The binder covered a mostly helical face of the carrier domain of fogA, a highly reducing polyketide synthase from Aspergillus ruber. This surface and its adjoining loops mixed exposed hydrophobic side chains with small polar and charged ones.

Target sequence: SLNAAILRLIKKRFSNLILMPLEQIDERKALPQFGVDSMIASEFRTWFYTVFKVDIPFLDLMSAQKSLEGLAVVVEGKL

Starting sequence of the 94-residue minibinder: PSPAERARLERKLERLRERLEEAQEDKAEAERRLRAVRREIVLFYAENPDETEDSPGGRRLAAKLAAAENRADIAAFKVKDIKEHIEFVKAMLQ

Computed backbone of the complex, before any changes:
């Protein structure tokens, strides 16, 4: 599905950003639980804009309410 | 914040300001390249008045323009993001 494809791209990028193997990334886990700092969040945000032309506000990426699964839904809804 | 946290945030703010300068330079360069592509397009059609946008030359220049526009758009987005990041760190120092 489109959602699944978006999620795969998001997970792959996130894996590279935090240097964690794909298989260890739980897409339901909130981003702060991975130890994402503001520098990583900015880089991730820029990638979302570069690839999808979707602006994920900086503070949303730092939110305890956002997971990779949630971000895939947001991206899908804005395409 | 504690004295140690304040020192860390000040160093981060300094680094972000350096990155902002770099991003602003990158944006200016992307904008110069975009203007150069626009000039190239004007000259192409002035020198080839019978060419259409669907010709090989026209299609090539349209693709070049789109790429330059995208690079300028991304560069502008990076400046915006760094400015917002700076405000975030400044707020933490207050």
């Amino acid at each position: 599905s489109l959602n699944a494809a978006i999620l795969r791209l998001i997970k792959k990028r996130f894996s590279n950003l935090i240097l964690m193997p794909l298989e260890q990334i739980d897409e339901r886990k909130a981003l702060p639980q991975f130890g994402v700092d503001s520098m990583i969040a900015s880089e991730f945000r820029t990638w979302f804009y570069t690839v999808f032309k979707v602006d994920i506000p900086f503070l949303d990426l730092m939110s305890a309410q956002k997971s990779l699964e949630g971000l895939a839904v947001v991206v899908e809804g804005k395409l | 914040p504690s004295p140690a946290e304040r020192a860390r945030l000040e160093r981060k703010l300094e680094r972000l300001r350096e990155r902002l300068e770099e991003a602003q330079e990158d944006k200016a360069e992307a904008e110069r390249r975009l203007r150069a592509v626009r000039r190239e397009i004007v000259l192409f059609y002035a020198e080839n008045p019978d060419e259409t946008e669907d010709s090989p030359g026209g299609r090539r220049l349209a693709a070049k323009l789109a790429a330059a526009e995208n690079r300028a758009d991304i560069a502008a987005f990076k400046v915006k993001d760094i400015k917002e990041h700076i405000e975030f760190v400044k707020a933490m120092l207050q």

All structures were modelled, and every statement about binding rested on a computed assessment of the interface, not on measurement. Each design was made from and compared with the baseline, the best design up to that point. All substitutions were in the binder.

## Design 1

The first substitution was p.Lys12Asp, in helix 1. The starting binder had no reliable placement on the target, so no contacts could be assigned to Lys12. Predicted affinity was higher, and this design became the baseline. Asp12 lay against target Met39. That contact hardly explained the gain, since a carboxylate is a poor partner for methionine; removing the long, positive lysine may have mattered more.

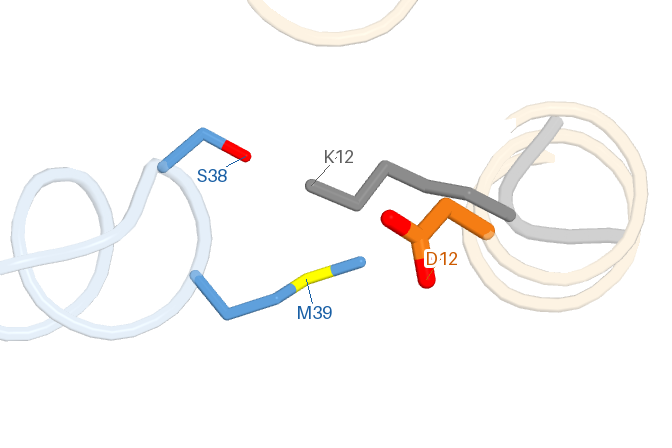
The p.Lys12Asp substitution beside target Ser38 and Met39, with the old side chain gray, the new one orange and target residues blue. Dashes in these pictures mark polar contacts in a single prediction; the discussion ignores those that don't recur across predictions.

## Design 2

In helix 2, p.Phe77Tyr added a hydroxyl to a ring that rested against target Arg45, Thr46, Tyr49 and Asp55. Predicted affinity was essentially unchanged, and the baseline stayed. Tyr77 kept those contacts and formed hydrogen bonds to Arg45 and Asp55, which may only have repaid the cost of taking the hydroxyl out of water.

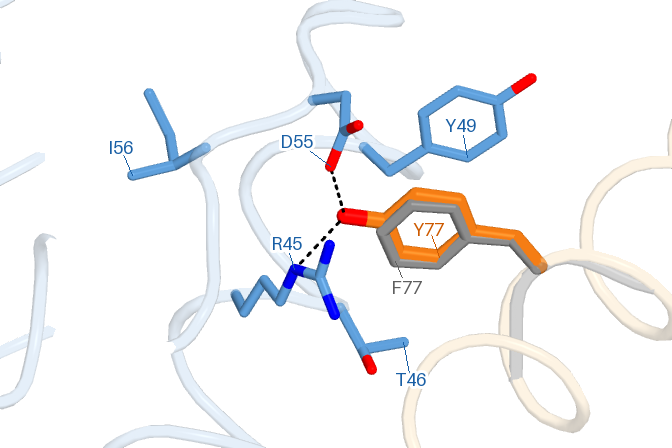
The p.Phe77Tyr substitution with target Arg45, Thr46, Tyr49, Asp55 and Ile56.

## Design 3

This design combined p.Asp12Leu, p.Phe77Tyr and p.Phe88Trp. Asp12 had touched target Met39, Phe77 the patch around Tyr49, and Phe88, in helix 2, target Ser38, Phe58 and Leu59. The predicted effect was positive, and all three were carried forward.

Leu12 stayed against Met39, Tyr77 again formed its hydrogen bonds, and Trp88 additionally reached target Met62. Binder Arg19 gained contact with Met39, while Leu16 drew back from it and Asp81 packed less against target Ser42. Because the tyrosine alone had been neutral, better hydrophobic coverage by Leu12, Trp88 or both was the likelier cause.

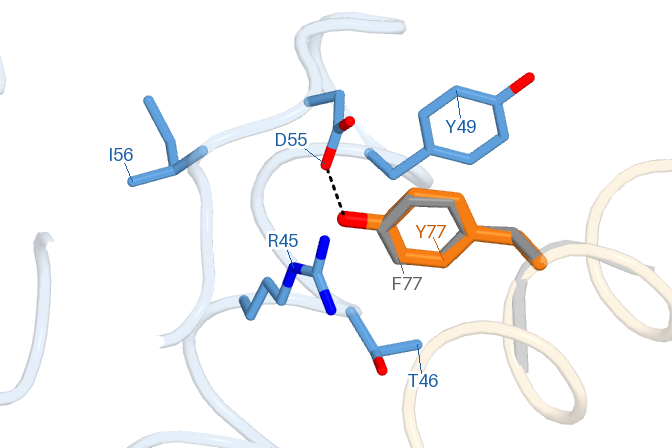
The p.Phe77Tyr substitution in design 3, with target Arg45, Thr46, Tyr49, Asp55 and Ile56.

## Design 4

The single substitution p.Leu16Phe enlarged a helix 1 residue that only grazed target Met39. Predicted affinity was much lower, and Leu16 was kept. Phe16 contacted target Ser38 and Met39, and Leu12 also reached Ser38. However, binder His85 shifted toward Ser42, losing its hydrogen bond to Ser38 and its packing against Ser38 and Met39. The two rings appeared to compete for the same space.

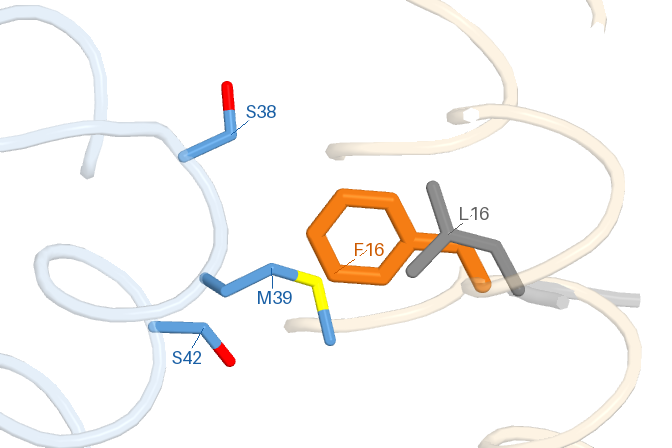
The p.Leu16Phe substitution with target Ser38, Met39 and Ser42.

## Design 5

Here p.Leu16Phe was joined by p.Arg15Glu and p.Ile82Thr. Arg15 and Leu16 had made marginal contact with target Met39, and Ile82, in helix 2, had no consistent target partner. The predicted effect was strongly negative, leaving the baseline in place. The variant could not be positioned reliably. Crowding by Phe16 may have recurred, although the other changes could have contributed.

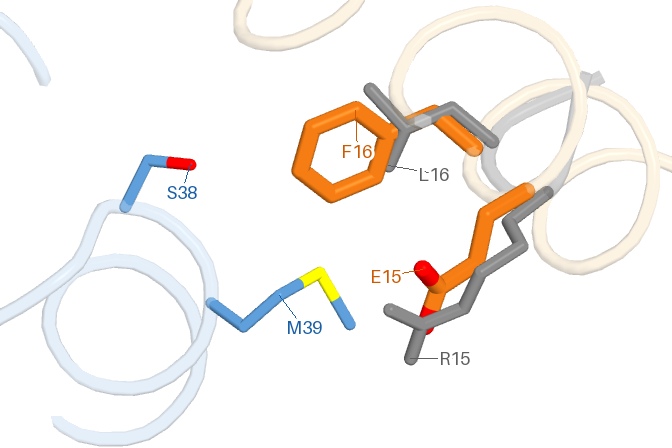
The p.Leu16Phe and p.Arg15Glu substitutions near target Ser38 and Met39, with the variant laid onto the baseline pose.

## Design 6

The p.His85Gln substitution replaced a helix 2 residue that hydrogen-bonded to target Ser38 and lay against Ser38, Met39 and Phe58. Predicted affinity was far lower, so His85 remained. No dependable binding mode emerged. Glutamine can also form hydrogen bonds, but its flexible chain probably could not replace the flat ring among these particular neighbours.

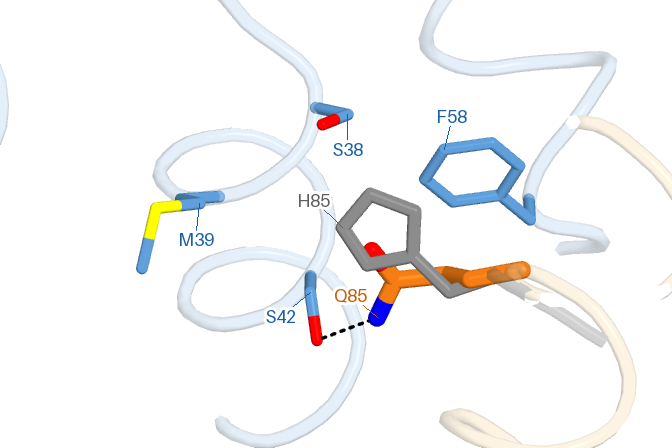
The p.His85Gln substitution with target Ser38, Met39, Ser42 and Phe58.

## Design 7

This design carried p.Leu16Phe, p.Asn70Asp and p.Lys80Gln. Leu16 had brushed target Met39. In helix 2, Asn70 had hydrogen-bonded to target Lys53, and Lys80 had formed a salt bridge with target Asp55 while sitting near the like-charged Arg45. A strongly negative effect was predicted, and none was retained. The binder's placement became uncertain. Loss of the salt bridge was a plausible factor, but Phe16 alone had already caused a large drop.

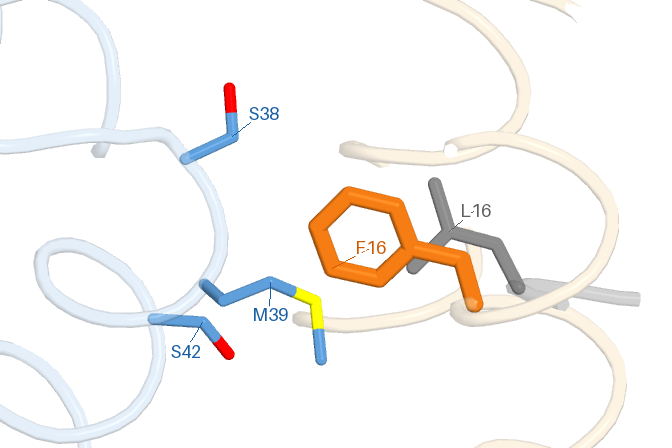
The p.Leu16Phe substitution in design 7, with target Ser38, Met39 and Ser42.

## Design 8

The substitutions were p.Arg15Glu, p.Leu16Phe and p.Asp81Val. Arg15 and Leu16 had lightly touched target Met39, whereas Asp81, in helix 2, had a hydrogen bond to target Ser42 and a salt bridge with Arg45. Predicted affinity was lower, and the baseline was kept.

Glu15 contacted Met39, Phe16 covered Ser38, Met39 and Ser42, and Val81 lay against Ser42 and Arg45. Binder Arg19 gained a salt bridge with target Glu43, and His85 reached Ala41 and the Ser38 backbone. Tyr77 lost contact with Arg45, and Lys80 was no longer close to that residue. The new packing apparently did not offset the lost polar bonds, perhaps because Phe16 still had to fit beside His85.

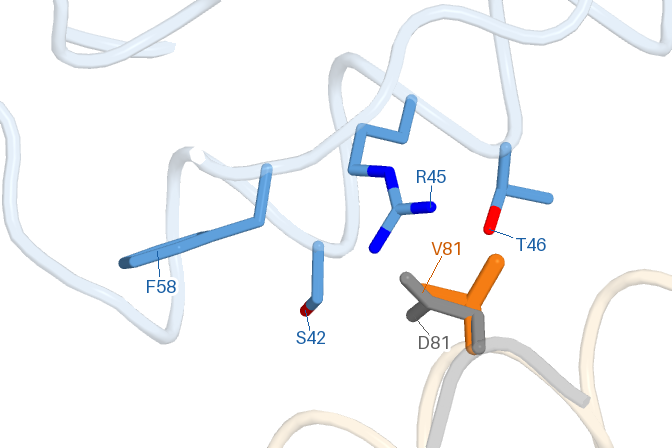
The p.Asp81Val substitution with target Ser42, Arg45, Thr46 and Phe58.

## Design 9

Next, p.Leu16Phe and p.Asp81Val were combined with p.His85Gly. Leu16 had skimmed target Met39, Asp81 had bonded to Ser42 and Arg45, and His85 had engaged Ser38, Met39 and Phe58. Predicted affinity was higher, making this the new baseline.

Phe16 covered Ser38, Met39 and Ser42, Val81 touched Ser42, Arg45 and Phe58, and Gly85 scarcely reached Phe58. Binder Arg15 settled against Met39, Arg19 paired with Glu43, and Glu84 met Phe58. Tyr77 lost Arg45, and Trp88 lost Ser38. Removing the histidine probably made room for Phe16 to take over its space. The glycine's contribution was not isolated, however, since this design also differed from design 8 in keeping Arg15.

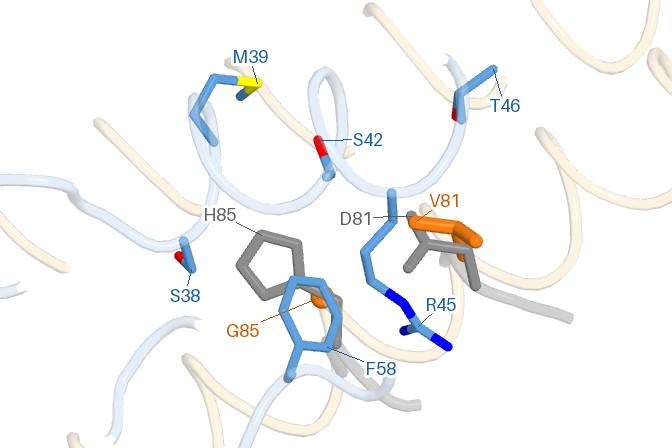
The p.Asp81Val and p.His85Gly substitutions with target Ser38, Met39, Ser42, Arg45, Thr46 and Phe58.

## Design 10

This design introduced p.Arg19Ser, p.Tyr77Phe and p.Glu84Ala. Arg19 had touched target Met39 and paired with Glu43. Tyr77 had contacted Thr46 and Tyr49 and hydrogen-bonded to Asp55, while Glu84 had paired with Arg45 and touched Phe58. The predicted effect was strongly negative, and the design was discarded. No reliable complex was obtained. Phenylalanine and tyrosine had earlier been interchangeable at 77, so the missing salt bridges were the likelier cause.

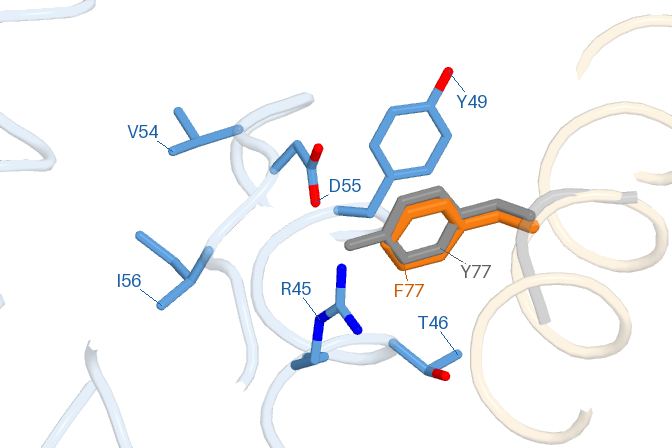
The p.Tyr77Phe substitution with target Arg45, Thr46, Tyr49, Val54, Asp55 and Ile56, with the variant laid onto the baseline pose.

## Design 11

With p.Leu12Ile, an isomer replaced the leucine lying against target Met39. The predicted effect was neutral, so Leu12 stayed. Ile12 touched target Asp37 instead, and binder Arg8 formed a salt bridge with that aspartate. This edge of the interface seemed to accept either arrangement.

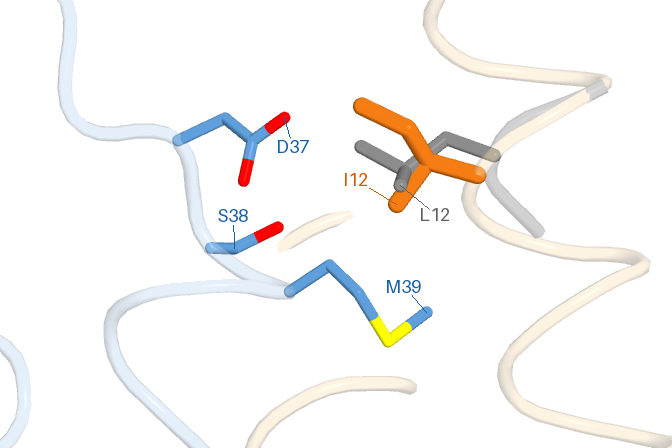
The p.Leu12Ile substitution with target Asp37, Ser38 and Met39.

## Design 12

The substitutions p.Asn70Ala, p.Tyr77Glu and p.Glu84Ala all fell in helix 2. Asn70 had bonded to target Lys53, Tyr77 had covered Thr46, Tyr49 and Asp55, and Glu84 had engaged Arg45 and Phe58. Predicted affinity was much lower, and the baseline stood. The model gave no trustworthy placement. Glu77 would replace a ring with a negative charge near Asp55, and the alanines could not keep the polar bonds, but these effects were not separable.

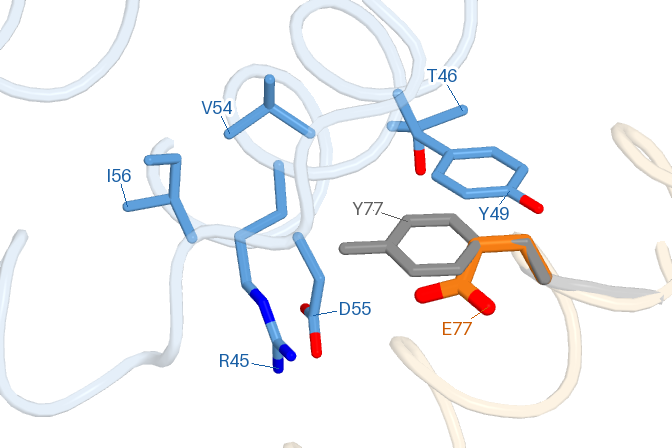
The p.Tyr77Glu substitution with target Arg45, Thr46, Tyr49, Val54, Asp55 and Ile56, with the variant laid onto the baseline pose.

## Design 13

Near the end of helix 2, p.Val89Asn replaced a residue in only faint contact with target Ser38. The predicted effect was positive, and Asn89 entered the baseline. Its amide hydrogen-bonded to Ser38, plausibly supplying the polar partner that the serine had lost with His85.

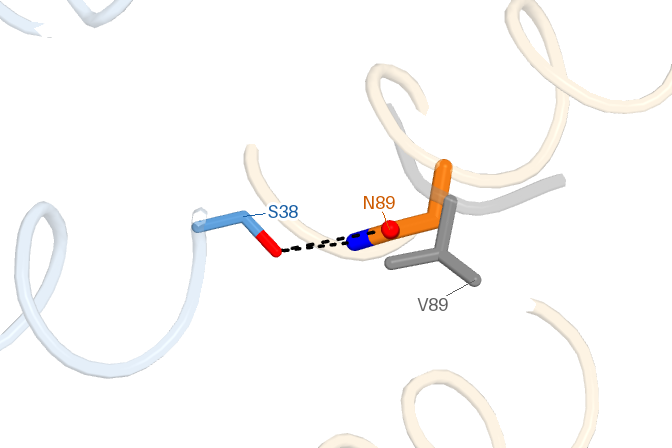
The p.Val89Asn substitution with target Ser38.

## Design 14

This design combined p.Tyr77Lys, p.Lys78Ser and p.Glu84Tyr. Tyr77 had lain against target Thr46, Tyr49 and Asp55, Lys78 had grazed Thr46, and Glu84 had paired with Arg45 beside Phe58. Predicted affinity was far lower, and nothing was carried forward. The binding mode was unresolved. Losing the ring at 77, the acid at 84 or both probably mattered more than the peripheral change at 78.

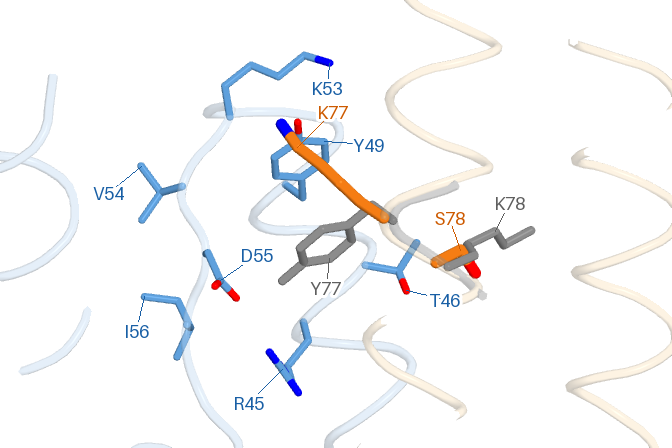
The p.Tyr77Lys and p.Lys78Ser substitutions with target Arg45, Thr46, Tyr49, Lys53, Val54, Asp55 and Ile56, with the variant laid onto the baseline pose.

## Design 15

The p.Asn89His substitution exchanged the amide bonded to target Ser38 for an imidazole. A negative effect was predicted, and Asn89 was retained. His89 also hydrogen-bonded to Ser38, so the contacts did not explain the difference. The bulkier ring may have fitted less well.

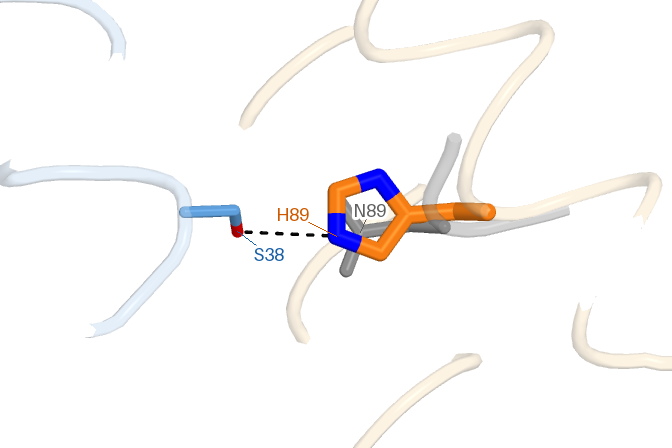
The p.Asn89His substitution with target Ser38.

## Design 16

Here p.Arg15Gln, p.Arg19Met and p.Glu84Arg were made together. Both arginines had rested on target Met39, Arg19 had also paired with Glu43, and Glu84 had engaged Arg45 and Phe58. The predicted effect was strongly negative, and the baseline did not change. The binder could not be placed with confidence. Neither salt bridge could survive, and Arg84 would face the like-charged Arg45, so poorer charge matching was a likely cause.

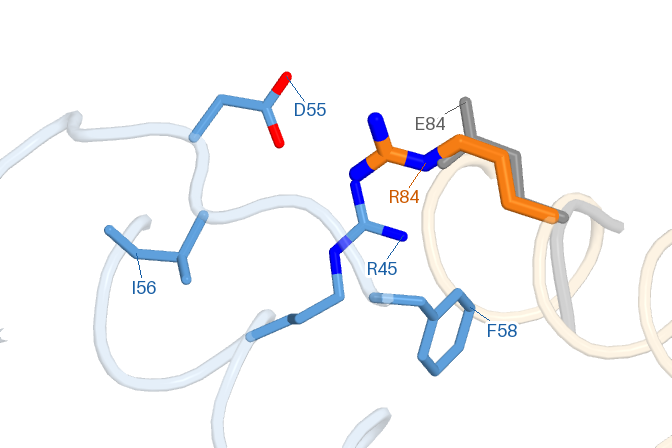
The p.Glu84Arg substitution with target Arg45, Asp55, Ile56 and Phe58, with the variant laid onto the baseline pose.

## Design 17

In helix 2, p.Ile74Met replaced a branched side chain resting on target Thr50. Predicted affinity was lower, and Ile74 was kept. Met74 touched both Tyr49 and Thr50, so lost contact did not account for the result. Holding the more flexible methionine in place may have cost more than its reach gained.

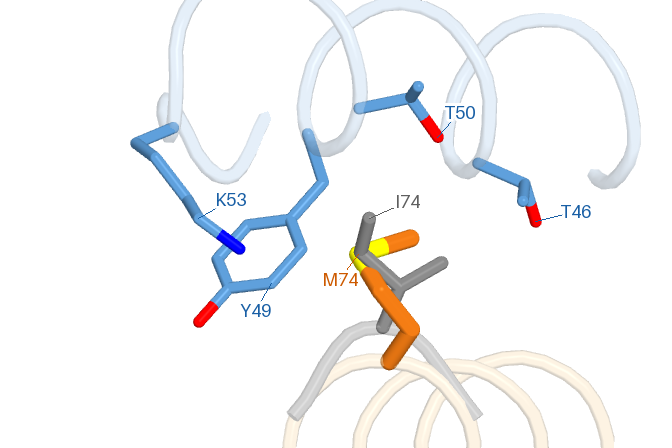
The p.Ile74Met substitution with target Thr46, Tyr49, Thr50 and Lys53.

## Final design and target preferences

Design 13 was the best overall, with a confidently modelled interface and much higher predicted affinity than the starting binder. It differed from the start by p.Lys12Leu, p.Leu16Phe, p.Phe77Tyr, p.Asp81Val, p.His85Gly, p.Phe88Trp and p.Val89Asn.

Final sequence: PSPAERARLERLLERFRERLEEAQEDKAEAERRLRAVRREIVLFYAENPDETEDSPGGRRLAAKLAAAENRADIAAYKVKVIKEGIEWNKAMLQ

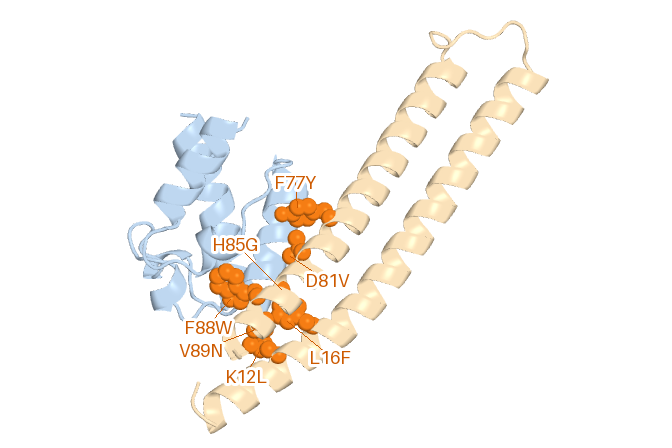
The final complex, with the target pale blue, the binder pale orange and side chains that differ from the start shown as orange spheres.

The predictions favored a hydrophobic centre. Binder Phe16 covered target Ser38, Met39 and Ser42, Val81 met Ser42, Arg45 and Phe58, and Trp88 covered Phe58, Leu59 and Met62. Phe16 was favorable only in combination with Val81 and Gly85. Further along helix 2, the preferred residues were an aromatic at 77, against Thr46 and Tyr49, and isoleucine at 74, against Thr50.

Around this centre, the best model matched polar partners. Binder Arg19 paired with target Glu43, Asp73 with Lys53 and Tyr49, Lys80 with Asp55, and Glu84 with Arg45, while Asn70 and Asn89 hydrogen-bonded to Lys53 and Ser38, respectively. Of these, only position 89 was varied alone. Every design that replaced Glu84 had much lower predicted affinity, though always alongside other substitutions.

The predictions disfavored Phe16 together with His85, glutamine as a lone replacement for His85, histidine at 89 and methionine at 74. They also disfavored combinations that removed the ring at 77 or broke the salt bridges at 19, 80 and 84.